# Side-chain swaps in a nanobody against a Nitrospina carrier domain

The starting design was a 122-residue nanobody that lay across a mostly helical surface of its target, a carrier domain-containing protein from Nitrospina sp. All structures and binding effects described here came from a prediction model, with none measured at the bench.

Target sequence: MSNVEIDREKIVSELIHFFQTEFPNPGIELTRTSDLPSLFLIDSLRVLTTVIHLEQQFGISLVESDINADIFQNIESLTNFVLTKLSTT

Starting nanobody: QVQLQESGGGLVQAGGSLRLSCAASGRTLSTYAFGWFRQAPGKEREFVAAVRRNGFPLYNADSVKGRFTISRDNAKNTVSLQMNSLKPEDTAVYYCAALGVPRGSYESEIYWGQGTQVTVSS

Co-folded model of the target and the binder:
Amino acid sequence: MSNVEIDREKIVSELIHFFQTEFPNPGIELTRTSDLPSLFLIDSLRVLTTVIHLEQQFGISLVESDINADIFQNIESLTNFVLTKLSTT
Amino acid sequence: QVQLQESGGGLVQAGGSLRLSCAASGRTLSTYAFGWFRQAPGKEREFVAAVRRNGFPLYNADSVKGRFTISRDNAKNTVSLQMNSLKPEDTAVYYCAALGVPRGSYESEIYWGQGTQVTVSS
């Protein structure tokens, strides 16, 4: 099924589920403002896995400048980035 | 299942070049992105470069930007890493990886090669 529109809450929910499933961290409640680099994105394989997921799940394309600490800081910053990419593609 | 075989490693002087190759077998490459990782003695495995399913580069690690170029040939099921301006700190075992996250799934598929040694002498 193709989906040409994804709202903010749907993106937030899908990202939270992705991080909890792919990078389990028992005892940590993942929220929109949880610090991803320290809690989940602790190595470069996890960063790459996340980049691939963003492209394949949301149908967006990242460039090298998109892979930075500001965008990957938390669920809220990733959600804003995905929404921006969907609006400009 | 995907099987990956790296080749092209060796000993090279600083400033030199090497080209690594990764051959895939057992599956088509068209469903996976590919990456190169490396691991130096006493360090964790780190990302080097990745290329998309469509053959365009995805991104490189900062430490190798401008020096390394990843490419893939979907017809030959190969992925290559051109390494120029090599430095002693590039010394590591280099691993090819095939990565995919099936649509509608939150679990990634990751396949690793066995690695090829690159040693850069000063």

Residues are numbered sequentially along each chain, without an antibody numbering scheme. The nanobody's framework residues Phe37, Phe47 and Trp112, together with its CDR loops, covered a hydrophobic patch formed by target Leu45, Leu48, Val51 and Ile52. Around it, CDR2 reached target Glu55 and Glu64, and CDR3 reached Glu22.

Each step applied one or two swaps to the incumbent, the best design up to that point.

## Step 1: S105Y

S105Y in CDR3 was predicted to impair binding severely. The nanobody's Ser105 had no steady contact with the target, yet with tyrosine there the model found no reliable pose. The contacts do not explain why.

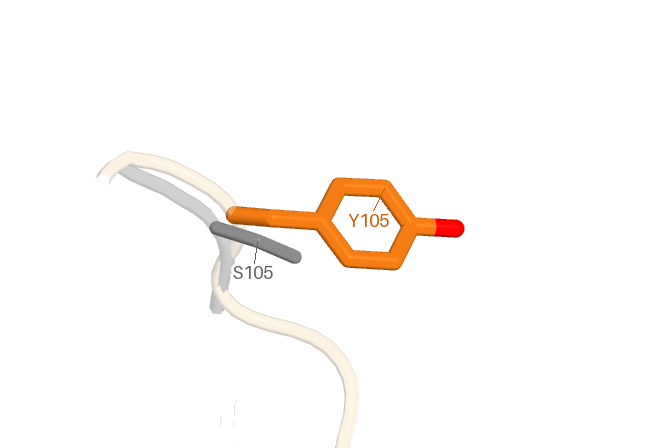
S105Y, with the old side chain in gray and the new in orange; target residues, blue in these close-ups, are too distant to appear. Here and below, any dashes link polar atoms that lie close in one sampled model; the text goes by what most predictions agree on, which may be fewer bonds.

## Step 2: R52H/S108Q

R52H/S108Q made the nanobody less likely to bind, by the model. In CDR2, Arg52 had formed a salt bridge with target Glu55 and a hydrogen bond to the backbone of target Leu62. The shorter histidine touched and hydrogen-bonded only Glu55, while neighboring Arg53 took over the salt bridge.

In CDR3, Gln108 kept the backbone hydrogen bond to target Glu22 but traded serine's other bond there for one to Thr49. The nanobody's Phe37 packing and Phe47 hydrogen bond also disappeared, suggesting a shifted fit.

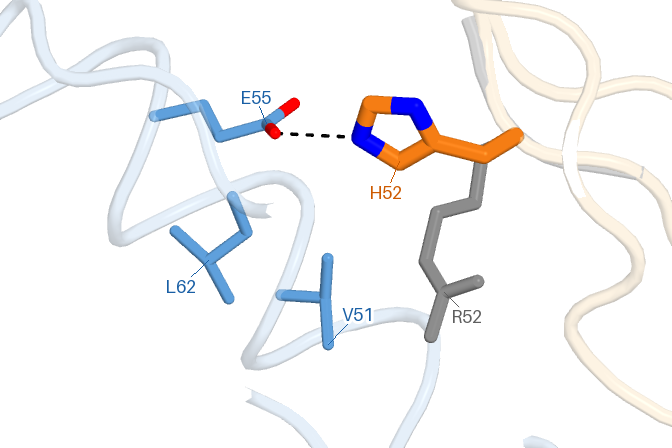
R52H near target Val51, Glu55 and Leu62, with the old binder overlaid on the new pose.

## Step 3: F56T

F56T was predicted to improve binding and became the incumbent. Neither side chain at this CDR2 position touched the target steadily, so any benefit was probably indirect, perhaps through the shape of the loop.

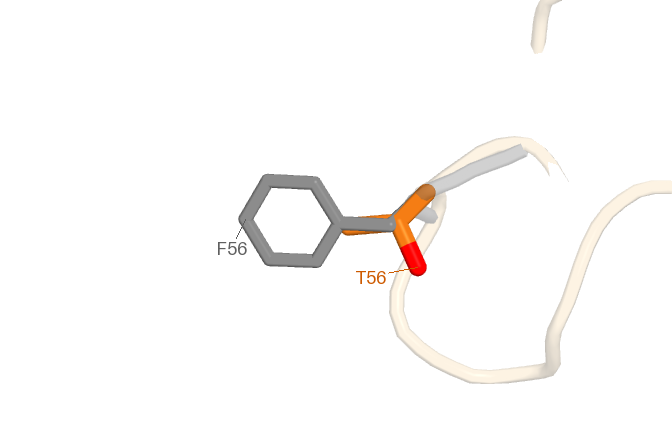
F56T, with no target residue close enough to show.

## Step 4: L58F/E107D

With L58F/E107D, binding became far less likely, by the model. Leu58 in CDR2 had rested against target Val51, and Glu107 in CDR3 against target Thr21. No trustworthy pose remained. A rigid ring may have crowded the Val51 site, but the shorter acid at 107 could also have contributed.

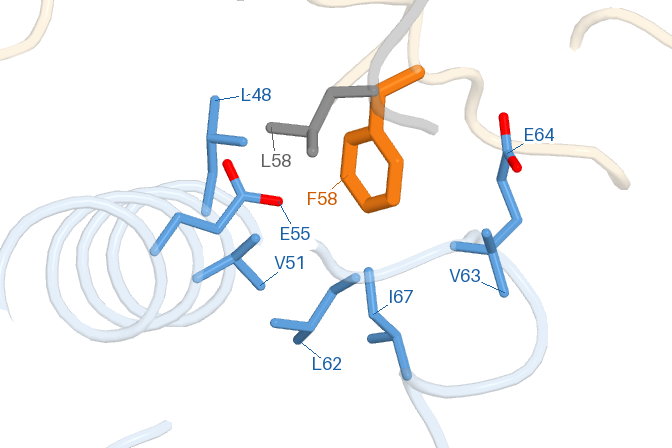
L58F among target residues including Leu48, Val51 and Glu55.

## Step 5: Y59R/Y106N

Y59R/Y106N was predicted to impair binding heavily. Tyr59 in CDR2 had packed against target Leu48, Val51, Glu64 and Ile67, and Tyr106 in CDR3 against His17, Phe18, Thr21 and His53. With both broad rings replaced by polar side chains, the model could not place the nanobody confidently. Either loss could have been responsible.

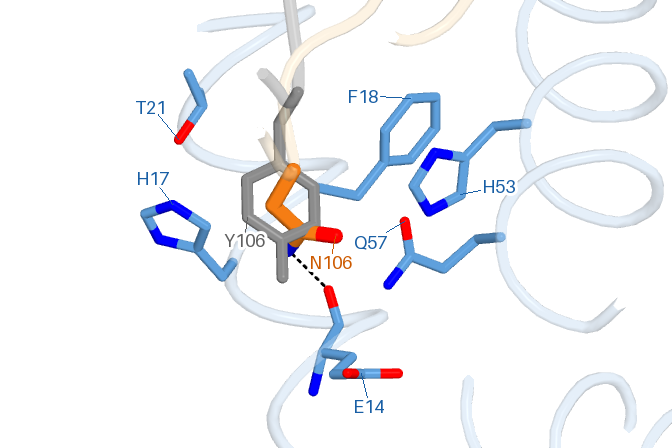
Y106N near target residues including His17, Phe18, Thr21 and His53.

## Step 6: T31K/E107R

The model rated T31K/E107R more likely to bind, and both swaps were kept. Position 31 in CDR1 made no steady contact before or after, and Arg107 leaned on target Thr21 as glutamate had. Added positive charge may have suited this glutamate-rich surface, although no new salt bridge appeared and neither swap was tested alone.

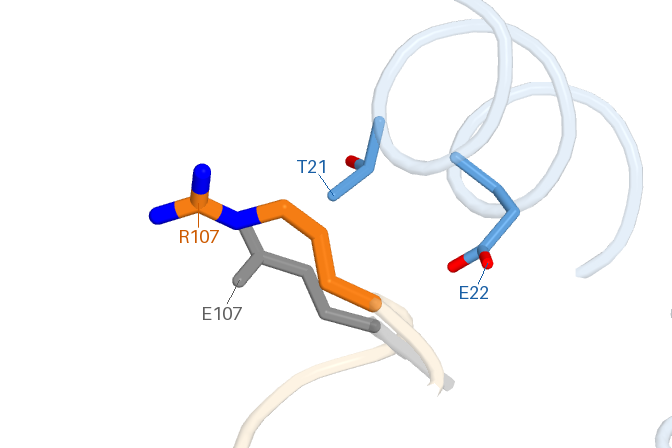
E107R beside target Thr21 and Glu22.

## Step 7: A33T/I110T

A33T/I110T improved predicted binding and gave a new incumbent. In CDR1, Ala33 had by now only grazed target Ile52, whereas the larger, branched threonine packed against it. In CDR3, Thr110 gave up most of isoleucine's contact with target Leu45. Better filling beside Ile52 is a plausible explanation, but the credit belongs to the pair.

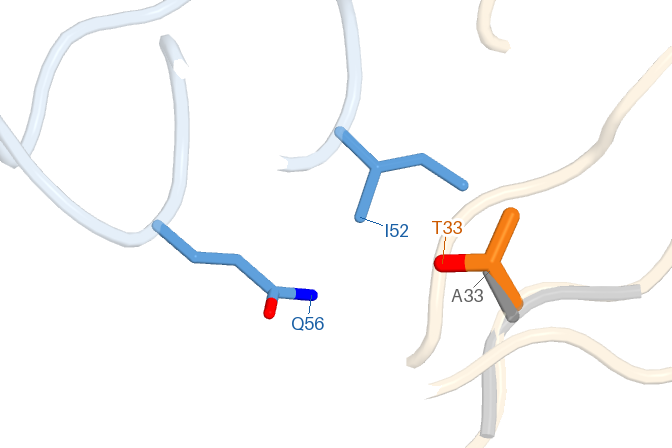
A33T beside target Ile52 and Gln56.

## Step 8: R103P

R103P left predicted binding about the same, so the incumbent stayed. Neither residue held a steady target contact, and CDR3 apparently tolerated proline's backbone constraint here.

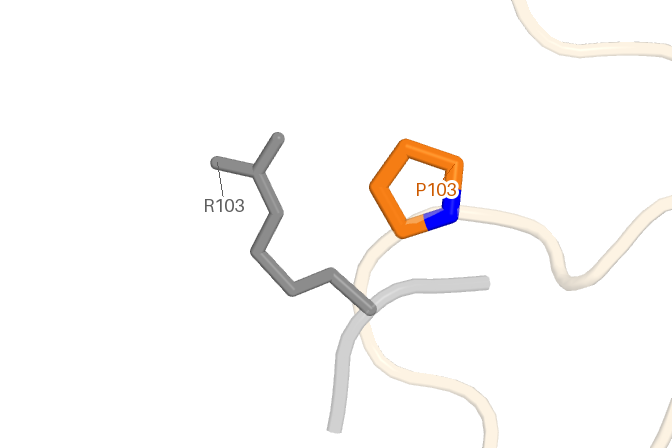
R103P, with the old binder overlaid on the new pose and no target residue nearby.

## Step 9: R52K/S108L

By the model, R52K/S108L was much less likely to bind. Lys52 preserved arginine's salt bridge to target Glu55 and hydrogen bond to the Leu62 backbone, adding a bond to Ser61. Leu108 packed against target Thr49 and Ile52 but lost serine's hydrogen bonds to Glu22, while the nanobody's Tyr59 slipped off target Val51.

Since lysine retained the polar links, losing the Glu22 anchor is the more tempting explanation. As in step 2, however, both positions changed together.

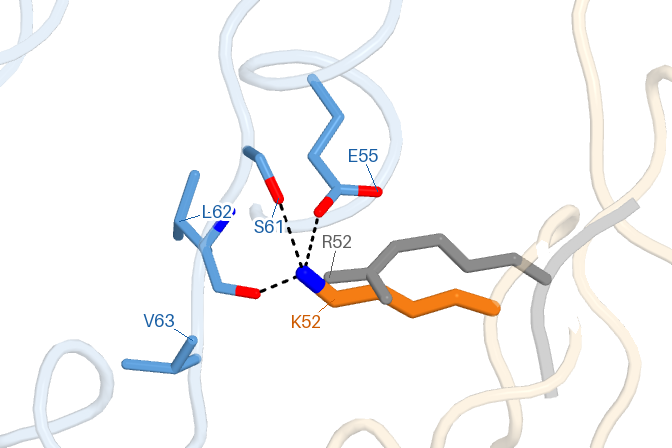
R52K near target Glu55, Ser61, Leu62 and Val63.

## Step 10: N54D/R103P

N54D/R103P made little difference to predicted binding and was not kept. Position 54 in CDR2, like 103, had no steady target contact in either form, which may explain why the more negative charge was tolerated.

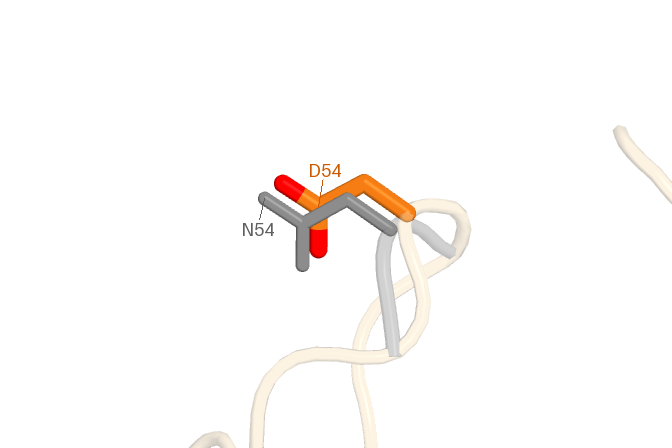
N54D, with no target residue within drawing range.

## Step 11: A50N/L99I

A50N/L99I was predicted to impair binding. In CDR2, Asn50 still touched target Leu48, but set a polar amide against that hydrophobic side chain. In CDR3, Leu99 had spanned target Leu48 and Ile52, while the differently branched isoleucine reached only Ile52. New packing by the nanobody's Leu58 and Val101 apparently did not compensate for poorer coverage of Leu48.

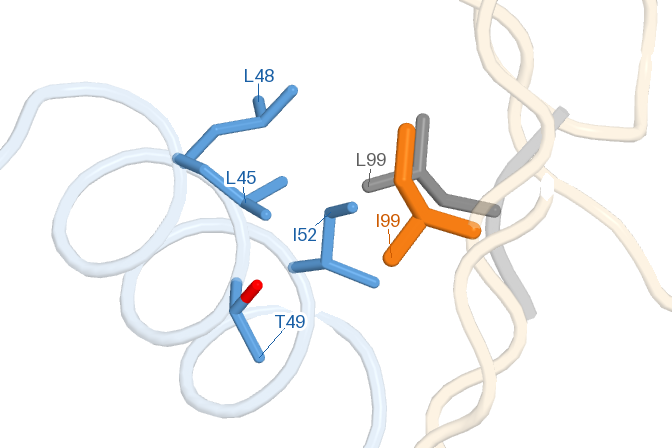
L99I facing target Leu45, Leu48, Thr49 and Ile52.

## Step 12: L58Y/Y59F

L58Y/Y59F sharply impaired predicted binding. Tyr58 kept the contact with target Val51 and gained packing and a hydrogen bond with Glu55. Phe59, however, held only target Glu64 and Ile67, losing Leu48 and Val51.

The nanobody's Asn60 also lost its backbone hydrogen bond to target Glu64, and its Asp62 came close to that like-charged residue. The new hydrogen bond seems to have been a poor trade for this rearrangement.

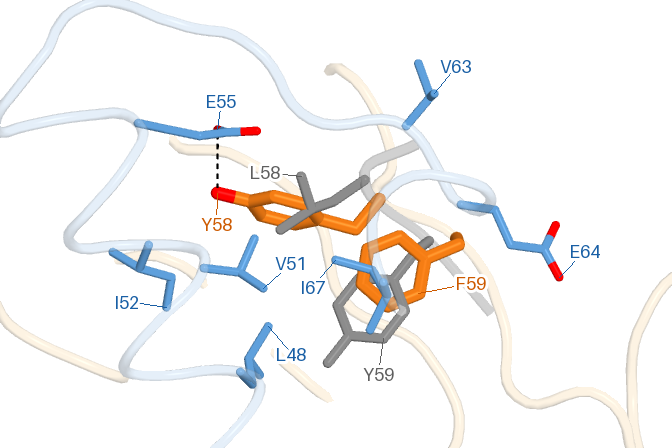
L58Y/Y59F among target residues including Leu48, Val51, Glu55, Glu64 and Ile67.

## Step 13: L58Q

L58Q alone made binding far less likely, by the model. Leucine's packing against target Val51 gave way to a complex with no dependable pose. Glutamine is similar in size but polar, suggesting that this site needed a hydrophobic partner. The earlier aromatic variants hinted that shape mattered too, though each came with another swap.

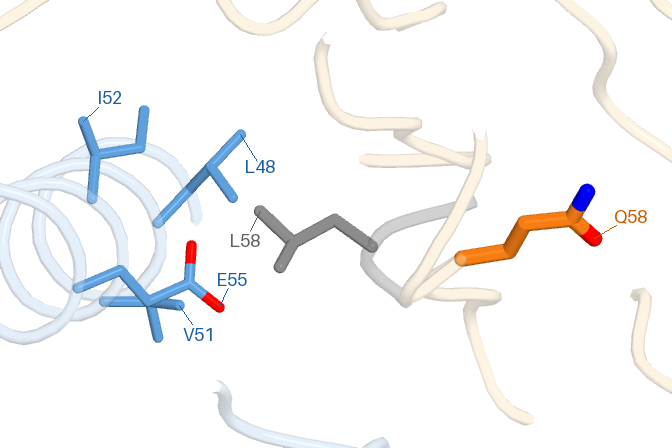
L58Q near target Leu48, Val51, Ile52 and Glu55.

## Step 14: T33P/R107G

For T33P/R107G, the prediction was impaired binding. Pro33 still packed against target Ile52. Arg107 had by now only brushed target Glu22, and glycine made similarly faint contact with Thr21 and Glu22. The nanobody's Thr110 even gained packing on target Leu45. These contacts explain little, though altered loop flexibility or lost charge may have mattered.

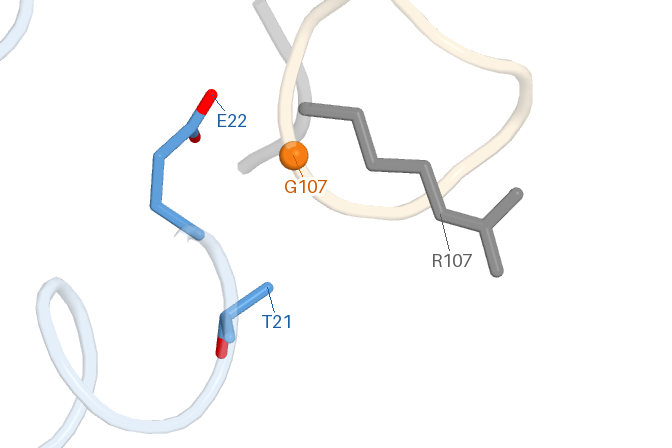
R107G beside target Thr21 and Glu22.

## Step 15: Y59N

Y59N was predicted to impair binding greatly. The small amide reached only target Ile67, abandoning tyrosine's packing against Leu48, Val51 and Glu64. The nanobody's Asn60 again lost its hydrogen bond to Glu64, and extra packing of Leu99 and Thr110 against target Leu45 did not make up the difference. This single swap suggested that tyrosine's broad reach held this side of the interface in place.

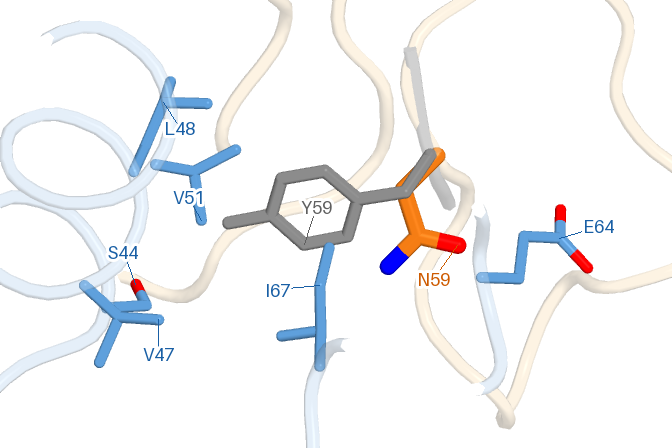
Y59N among target residues including Leu48, Val51, Glu64 and Ile67.

## Step 16: R103P/G104D

R103P/G104D was about as likely to bind as the incumbent, by the model, and was set aside. Neither CDR3 position engaged the target steadily, before or after.

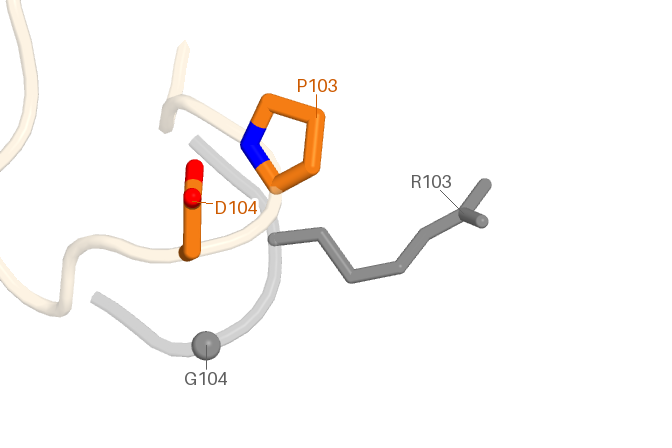
R103P/G104D, with the old binder overlaid on the new pose and no target residue close by.

## Step 17: Y106T

Predicted binding was essentially unchanged by Y106T, and the incumbent remained. The nanobody's Tyr106 had packed against target His17 and Thr21, while threonine only skimmed Thr21 and Glu22. The ring thus appeared dispensable, which points toward Y59R in step 5, although asparagine at 106 was never tested alone.

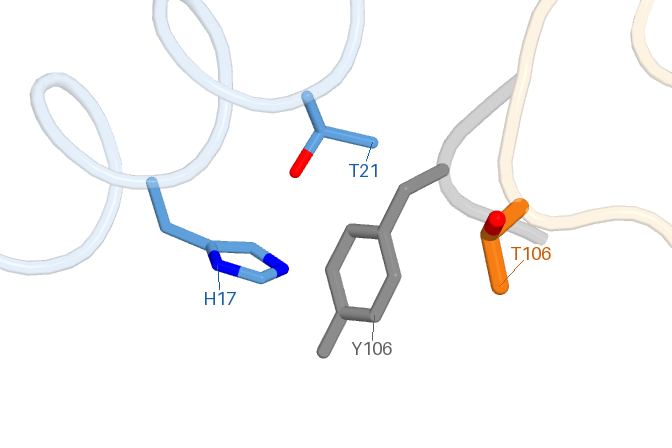
Y106T near target His17 and Thr21.

## The resulting design

The best design came from step 7 and carried T31K/A33T/F56T/E107R/I110T. By the model, it was far more likely to bind than the starting nanobody, and its interface was confidently predicted.

Final nanobody: QVQLQESGGGLVQAGGSLRLSCAASGRTLSKYTFGWFRQAPGKEREFVAAVRRNGTPLYNADSVKGRFTISRDNAKNTVSLQMNSLKPEDTAVYYCAALGVPRGSYRSETYWGQGTQVTVSS

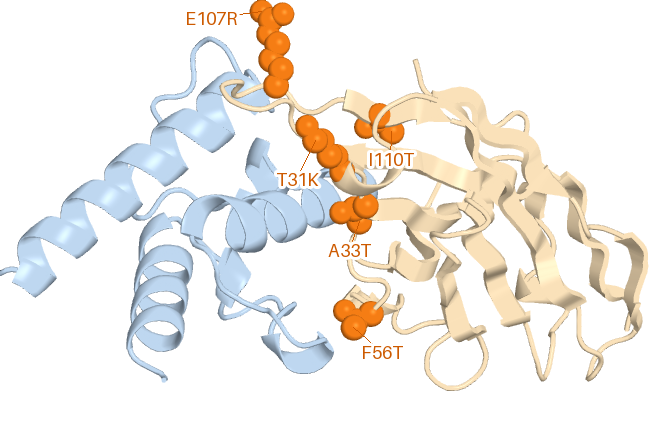
The final complex, with the target in pale blue, the nanobody in pale orange and its changed side chains as orange spheres.

## What this target wants

The predictions favored close, mostly hydrophobic coverage of target Leu45, Leu48, Val51 and Ile52. The clearest evidence was for leucine at nanobody position 58, against Val51, and tyrosine at 59, spanning Leu48 to Ile67. Paired swaps supported a small Ala50, Leu99 and a threonine at 33. Framework Phe37, Phe47 and Trp112 also covered the patch but were never varied.

At the rim, the predictions favored keeping the nanobody's Arg52 against target Glu55 and Leu62, its small, polar Ser108 against Glu22, and its Asn60 backbone bond to Glu64. The pairing of Lys31 and Arg107, and the indirect Thr56, were also favored, while positions 54, 103, 104 and 106 tolerated some change.

The predictions argued against polar amides at 58 or 59, tyrosine at 105 and, less certainly, rings at 58 or larger residues at 108. New contacts bought at the expense of the central packing or the rim's hydrogen bonds repeatedly came with poorer predicted binding.